# Recognition of a CHAD domain-containing protein by a minibinder

The target is a CHAD domain-containing protein from Actinomycetota.

Target sequence: MILRKRMPDRLRPAWEAFHAQAQKVEAARRALLGCLPIGRVDPAPVPVGLDLVRDELHAVAKELKAWRVAEVEADWRAVREAVAEAERAIPRALRTATTTRELEELLDAVGEVVEPLDAWADAEQSWLRLRKRTRRWRPKGL

Starting binder sequence: SEEDRRRLRAYLESLVREYGPSAADLLYRIMDALLEDGFPPEEIERILRKFARILGYDERWARR

Predicted complex (target, then binder):
């Protein structure tokens, strides 16, 4: 018998909204990290990656309420704060990306943008802990 | 040098233990590229730590 975990039906719409937003943020984060000039053939410019993250953060910020439910309220607040922190870091990172000649300074600036976004991964772990196992067999009289 | 490469490999492995294994292959490629470009070992160590910190959360993003 294979046991599978499922999101409770009541929470499924909020979970799906969260998961869609998390996937978009992760894609933008990966695109930005792909701009870094180490071991890559002709990466896109770092400012292009920063603009992608900024645009995605602006878009998801408008829709954060879609997954605000009591079961993940603390995570929702942490993600809201992380989005704001990352948004504040982007103008500084854009200035650094266009003026610095030092890889370490660039990494620090990119880090200030992407490190807060780990709150999305933390929130996802909280969501996944809410899944319930389904049974394929039920004893009679339960 | 060979001694520098040995030092950096040991340091890189400590970063993988601290931040998780998901980025190990990329960190080795970064280390090799920086060595080829002539960066001093202590600067390479600082760069590897910054990358490891940024990339270490990939383990959490990939876990489902």
């Amino acid at each position: 018998m294979i046991l599978r975990k499922r999101m409770p039906d009541r929470l499924r719409p909020a979970w799906e909204a969260f998961h869609a937003q998390a996937q978009k943020v992760e894609a933008a984060r990966r695109a930005l990290l792909g701009c870094l000039p180490i071991g890559r053939v002709d990466p896109a410019p770092v400012p292009v990656g920063l603009d992608l993250v900024r645009d995605e953060l602006h878009a998801v910020a408008k829709e954060l309420k879609a997954w605000r439910v009591a079961e993940v309220e603390a995570d929702w607040r942490a993600v809201r704060e992380a989005v704001a922190e990352a948004e504040r870091a982007i103008p500084r990172a854009l200035r650094t990306a266009t003026t610095t000649r030092e890889l370490e300074e660039l990494l620090d600036a990119v880090g200030e943008v992407v490190e807060p976004l780990d709150a999305w991964a933390d929130a996802e772990q909280s969501w996944l802990r809410l899944r319930k196992r389904t049974r394929r067999w039920r004893p009679k009289g339960l | 040098s060979e001694e520098d490469r040995r030092r950096l490999r040991a340091y890189l492995e400590s970063l993988v233990r601290e931040y998780g294994p998901s980025a190990a292959d990329l960190l080795y490629r970064i280390m090799d590229a920086l060595l080829e470009d002539g960066f001093p070992p202590e600067e390479i160590e600082r760069i590897l730590r910054k990358f490891a910190r940024i990339l270490g959360y990939d383990e959490r993003w990939a876990r489902r």

All structures and binding changes described here are computed predictions, unconfirmed by measurement.

## Candidate 1: L55F

The predicted affinity conferred by L55F roughly equals that of the starting design. On binder helix 3, Leu55 grazes target Leu33, whereas phenylalanine rests against it. The added nonpolar contact brings no evident benefit, and leucine stays.

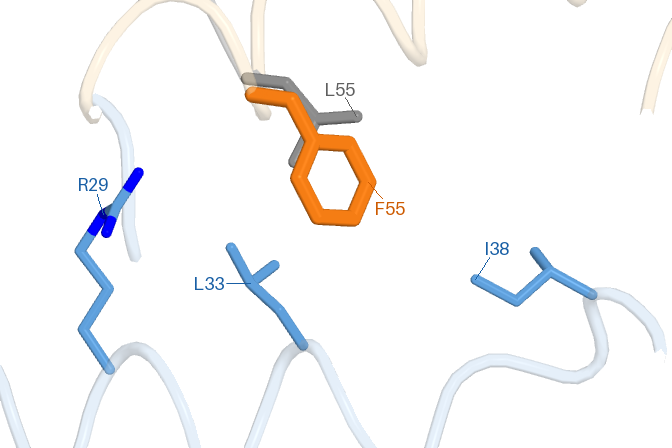
L55F beside target Arg29, Leu33 and Ile38, with the old side chain gray, the new one orange and target residues blue. Dashes in these pictures mark polar contacts in a single prediction; the text follows the consensus of the predictions, so the two can differ.

## Candidate 2: I30V

What I30V does is boost predicted binding. Both side chains, on binder helix 2, meet target Ile38, but with valine, binder Leu34 also reaches target Gly39, and binder Asp37 gains a salt bridge and a hydrogen bond with target Arg40. The smaller residue may let the helix settle against this target loop. Although binder Ile54 loses target Val114, I30V is carried forward.

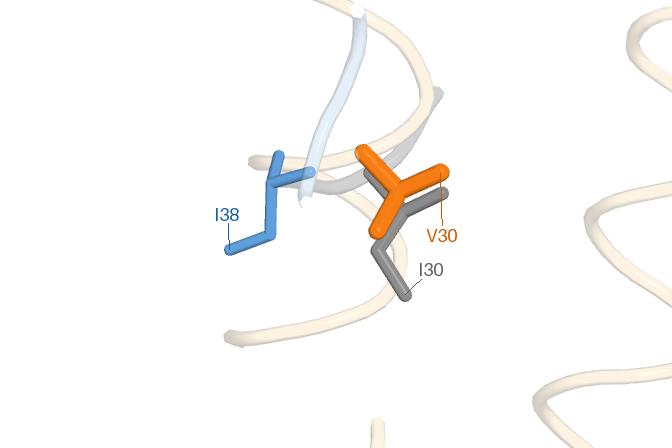
I30V beside target Ile38.

## Candidate 3: W61T

Against the best design so far, W61T is predicted to be far weaker. Trp61, on helix 3, lies against target Glu26, Trp120 and Ala121; threonine only brushes Ala121 and Asp122. The contacts with target Gly39 and Arg40 also disappear. A small polar group probably cannot replace the broad indole surface, and Trp61 stays.

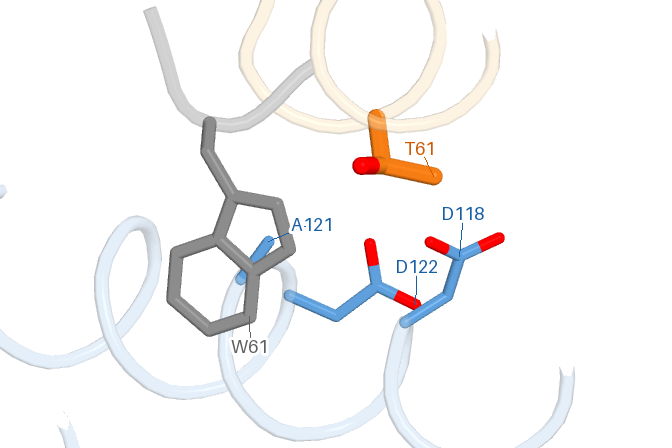
W61T near target Asp118, Ala121 and Asp122, with the old binder laid onto the new pose.

## Candidate 4: I47H

The computed affinity with I47H falls far below that of the best design so far. Ile47, on helix 3, sits against target Leu103 and Glu104. The mutant cannot be placed reliably, so its contacts are unknown, though a polar ring plausibly fits poorly beside leucine. Ile47 is retained.

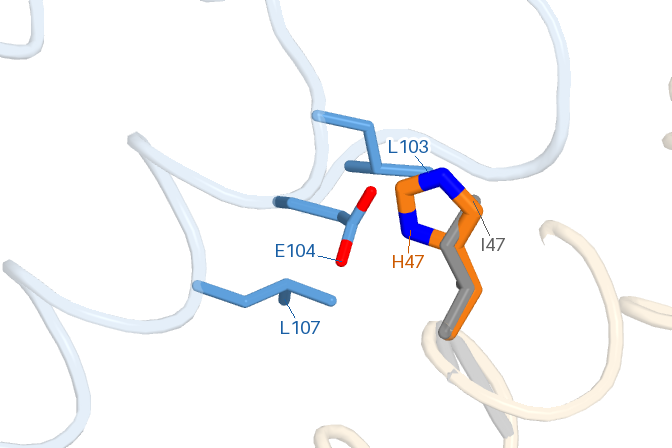
I47H laid onto the earlier design's pose, near target Leu103, Glu104 and Leu107.

## Candidate 5: K50T

The effect of K50T is to reduce predicted binding sharply. Lys50, on helix 3, runs along target Glu104 and Leu107 and forms a salt bridge with Asp108. Threonine keeps only Leu107, and binder Ile47 loses target Glu104. Both reach and positive charge seem to matter, so lysine stays.

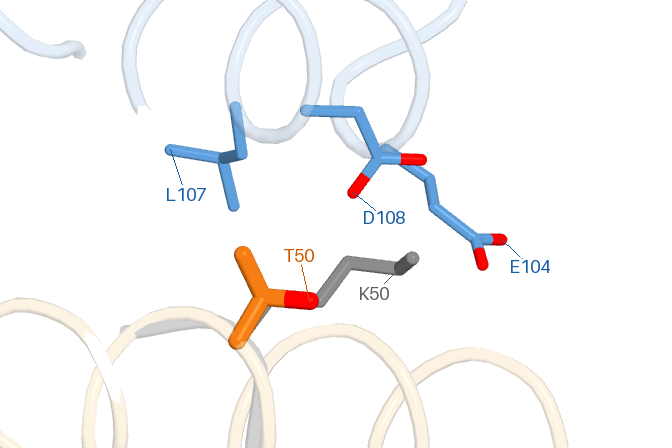
K50T with target Glu104, Leu107 and Asp108.

## Candidate 6: R29H

Compared with the best design so far, R29H is modelled as weaker. Binder Arg29, on helix 2, scarcely reaches target Ile38, while histidine hydrogen-bonds to that residue's backbone. However, binder Leu34 and Asp37 release target Gly39 and Arg40, which may outweigh the new bond. The mutation is dropped.

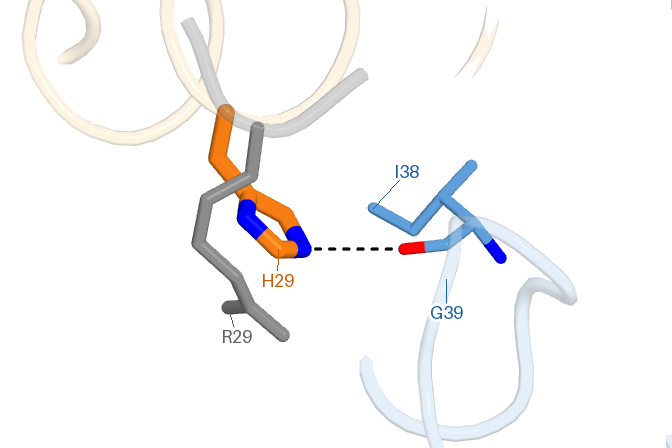
Binder mutation R29H beside target Ile38 and Gly39.

## Candidate 7: D58E

The affinity expected from D58E trails that of the best design so far. Asp58, on helix 3, pairs with both Arg29 and Arg30 of the target. Glutamate pairs only with Arg30 and remains near the like-charged target Glu26, while some contacts with target Gly39, Arg40 and Leu107 lapse. Since charge is unchanged, length is the likely problem. Asp58 stays.

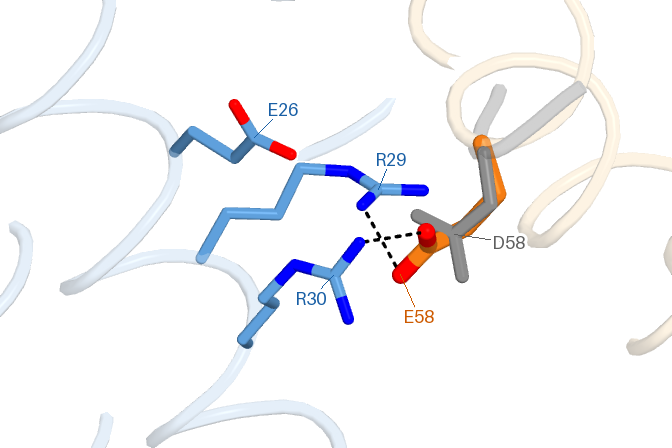
D58E among target Glu26, Arg29 and Arg30.

## Candidate 8: D37Q/L55F

What D37Q/L55F does is strengthen predicted binding. On helix 2, Gln37 gives up aspartate's salt bridge to target Arg40, keeps a hydrogen bond to that residue's backbone, and adds one through its own backbone. Phe55 engages target Leu33 and Leu36 as binder Phe51 leaves Leu36. This comparison alone cannot divide the credit, and both mutations are carried forward.

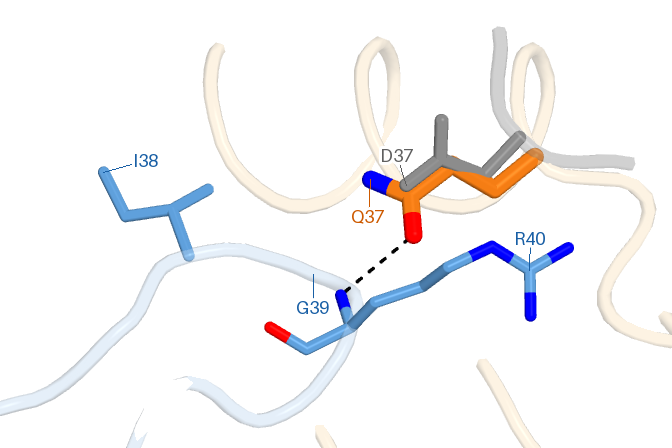
D37Q beside target Ile38, Gly39 and Arg40.

## Candidate 9: Q37D

Against the best design so far, Q37D is computed to be weaker. The salt bridge to target Arg40 returns, but the hydrogen bonds involving backbone atoms go. Because Phe55 is still present, this reversal isolates a benefit from glutamine, which perhaps fits the loop better than the shorter aspartate. Gln37 stays.

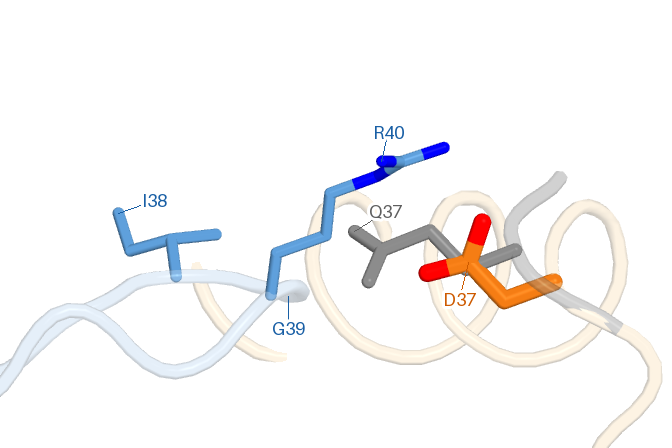
Q37D beside target Ile38, Gly39 and Arg40.

## Candidate 10: A33V

The predicted affinity conferred by A33V exceeds that of the best design so far. On helix 2, Ala33 hardly reaches target Ile38, whereas valine nestles against it. The added methyl groups probably bury more of this hydrophobic loop residue. A33V is kept.

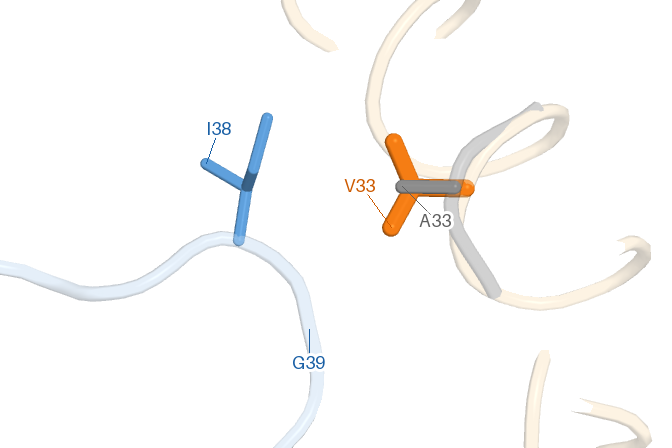
A33V next to target Ile38 and Gly39.

## Candidate 11: R46D

In essence, R46D reduces modelled binding. Arg46, on helix 3, lies against target Glu104 and forms a salt bridge with it. Aspartate puts a negative charge there instead, presumably turning attraction into repulsion. Arg46 remains.

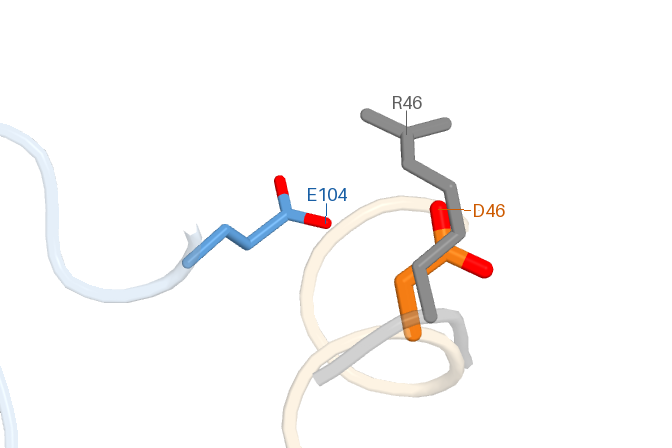
R46D opposite target Glu104.

## Candidate 12: Y57G

Relative to the best design so far, Y57G is predicted to be stronger. Tyr57, on helix 3, leans on target Asp118; glycine only skims it and target Arg29. Binder Arg60 now lies against Asp118 and binder Trp61 reaches target Val25, although binder Ile54 loses target Leu33. Removing the ring may let its neighbours seat better, despite glycine's usual cost in a helix. Y57G is carried forward.

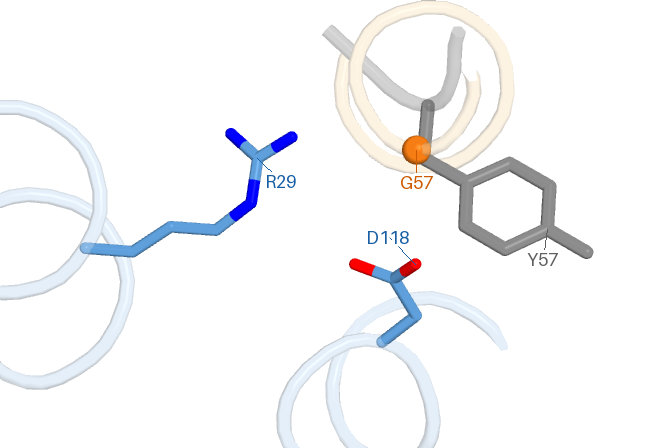
Y57G near target Arg29 and Asp118.

## Candidate 13: F55R

The computed affinity with F55R about matches that of the best design so far. Arginine keeps the contact with target Leu33, loses Leu36 and approaches the like charge of target Arg29. The contacts do not explain why this costs so little. Phe55 stays.

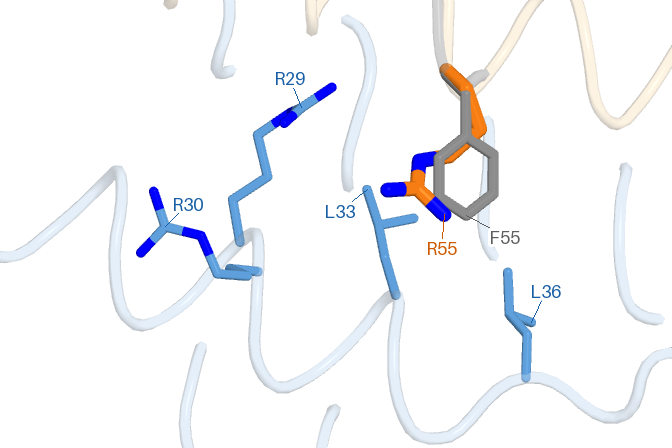
F55R among target Arg29, Arg30, Leu33 and Leu36.

## Candidate 14: R53A/D58T

What R53A/D58T does is lower predicted binding. On helix 3, Ala53 forfeits arginine's salt bridge to target Glu115, and Thr58 trades salt bridges with target Arg29 and Arg30 for a hydrogen bond to the former. The backbone of binder Ile54 also bonds to target Arg29. Lost charge pairing at either site could be responsible, and neither mutation is kept.

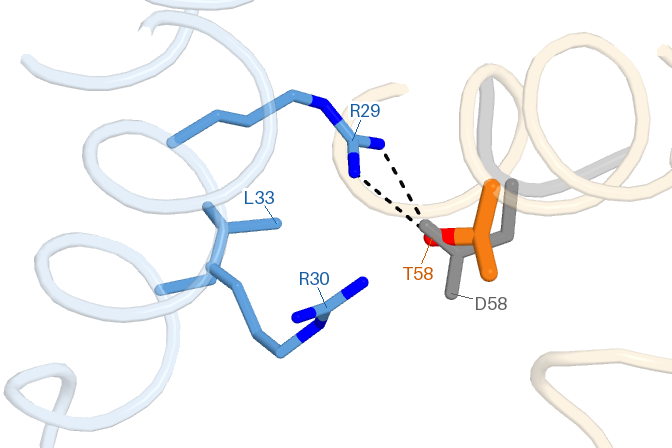
D58T with target Arg29, Arg30 and Leu33.

## Candidate 15: V30W

Next to the best design so far, V30W is expected to be weaker. Tryptophan keeps target Ile38 and adds Leu36, while binder Ile54 gains contacts with target Arg29 and Leu33. These gains do not explain the result, but valine's advantage over both isoleucine and tryptophan suggests limited room. Val30 stays.

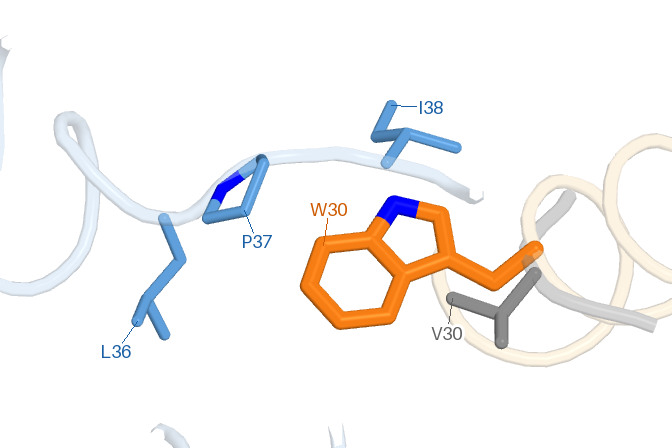
V30W beside target Leu36, Pro37 and Ile38.

## Candidate 16: Q37E

The predicted affinity conferred by Q37E is about level with that of the best design so far. Like glutamine, glutamate lies against target Arg40 and hydrogen-bonds to its backbone; it also touches target Gly39. Aspartate's disadvantage here therefore seems to come from length more than charge. Gln37 is retained.

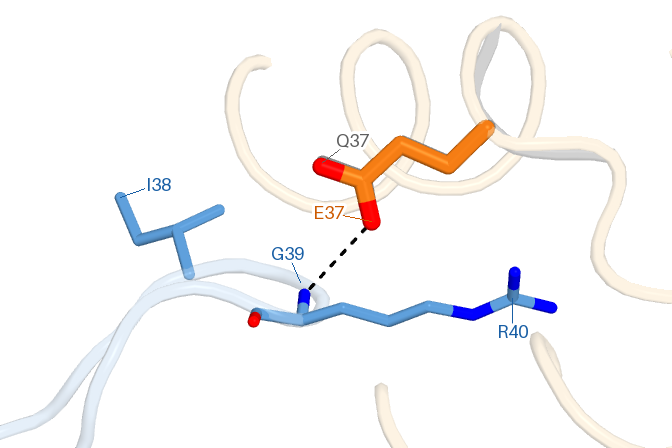
Q37E beside target Ile38, Gly39 and Arg40.

## Candidate 17: R29E/R60W

The effect of R29E/R60W is a large drop in predicted binding. Binder residue 29 contacts target Ile38 as either arginine or glutamate. On helix 3, Trp60 abandons arginine's salt bridges with target Asp118 and Asp122 to lie against Glu26 and Ala121. Binder Trp61 loses its contact with target Arg29 and its hydrogen bond to Asp118, and binder Arg64 its salt bridge to target Glu26. The disruption points toward position 60, but neither mutation is tested alone. Both are dropped.

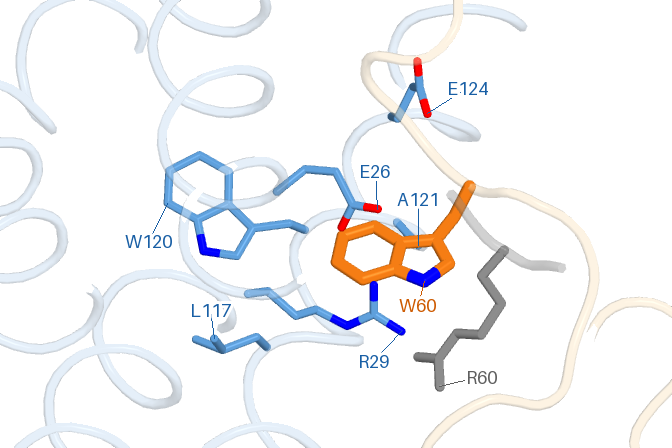
R60W near target Glu26, Arg29, Trp120 and Ala121, with the old binder laid onto the new pose.

## The final design: I30V/A33V/D37Q/L55F/Y57G

The best design overall carries these five mutations. It is predicted to bind far more strongly than the start, and its interface is modelled with confidence.

Final binder sequence: SEEDRRRLRAYLESLVREYGPSAADLLYRVMDVLLEQGFPPEEIERILRKFARIFGGDERWARR

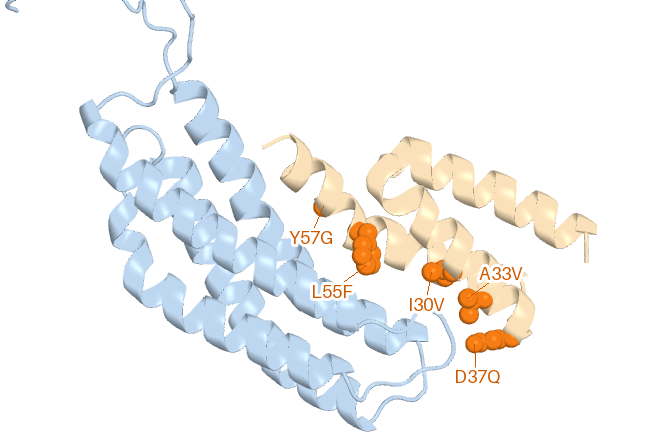
The final complex, with the target pale blue, the binder pale orange and side chains that differ from the start as orange spheres.

## What this target wants from a binder

Along binder helix 3, the predictions favor nonpolar anchors bordered by complementary charges. The largest losses from single mutations mark Trp61, a broad aromatic against target Trp120 and Ala121; Ile47, an aliphatic residue against target Leu103; and Lys50, a long cation reaching target Asp108. Arg46 suits target Glu104, and the short acid Asp58 suits target Arg29 and Arg30. Binder Arg53 and Arg60 also meet target acids, though their value is inferred only from paired mutations.

Along helix 2, the predictions favor a close fit to the target loop from Ile38 to Arg40: valines at binder positions 30 and 33, and glutamine or glutamate at 37. Back on helix 3, position 57 fares better as glycine than as tyrosine, while 55 tolerates quite different side chains.

The predictions disfavor threonine at binder position 50 or 61, histidine at 29 or 47, an acid at 46, a longer acid at 58 and bulk at 30. An added contact is no guarantee of stronger predicted binding, so each is best judged alongside what its neighbours gain or lose.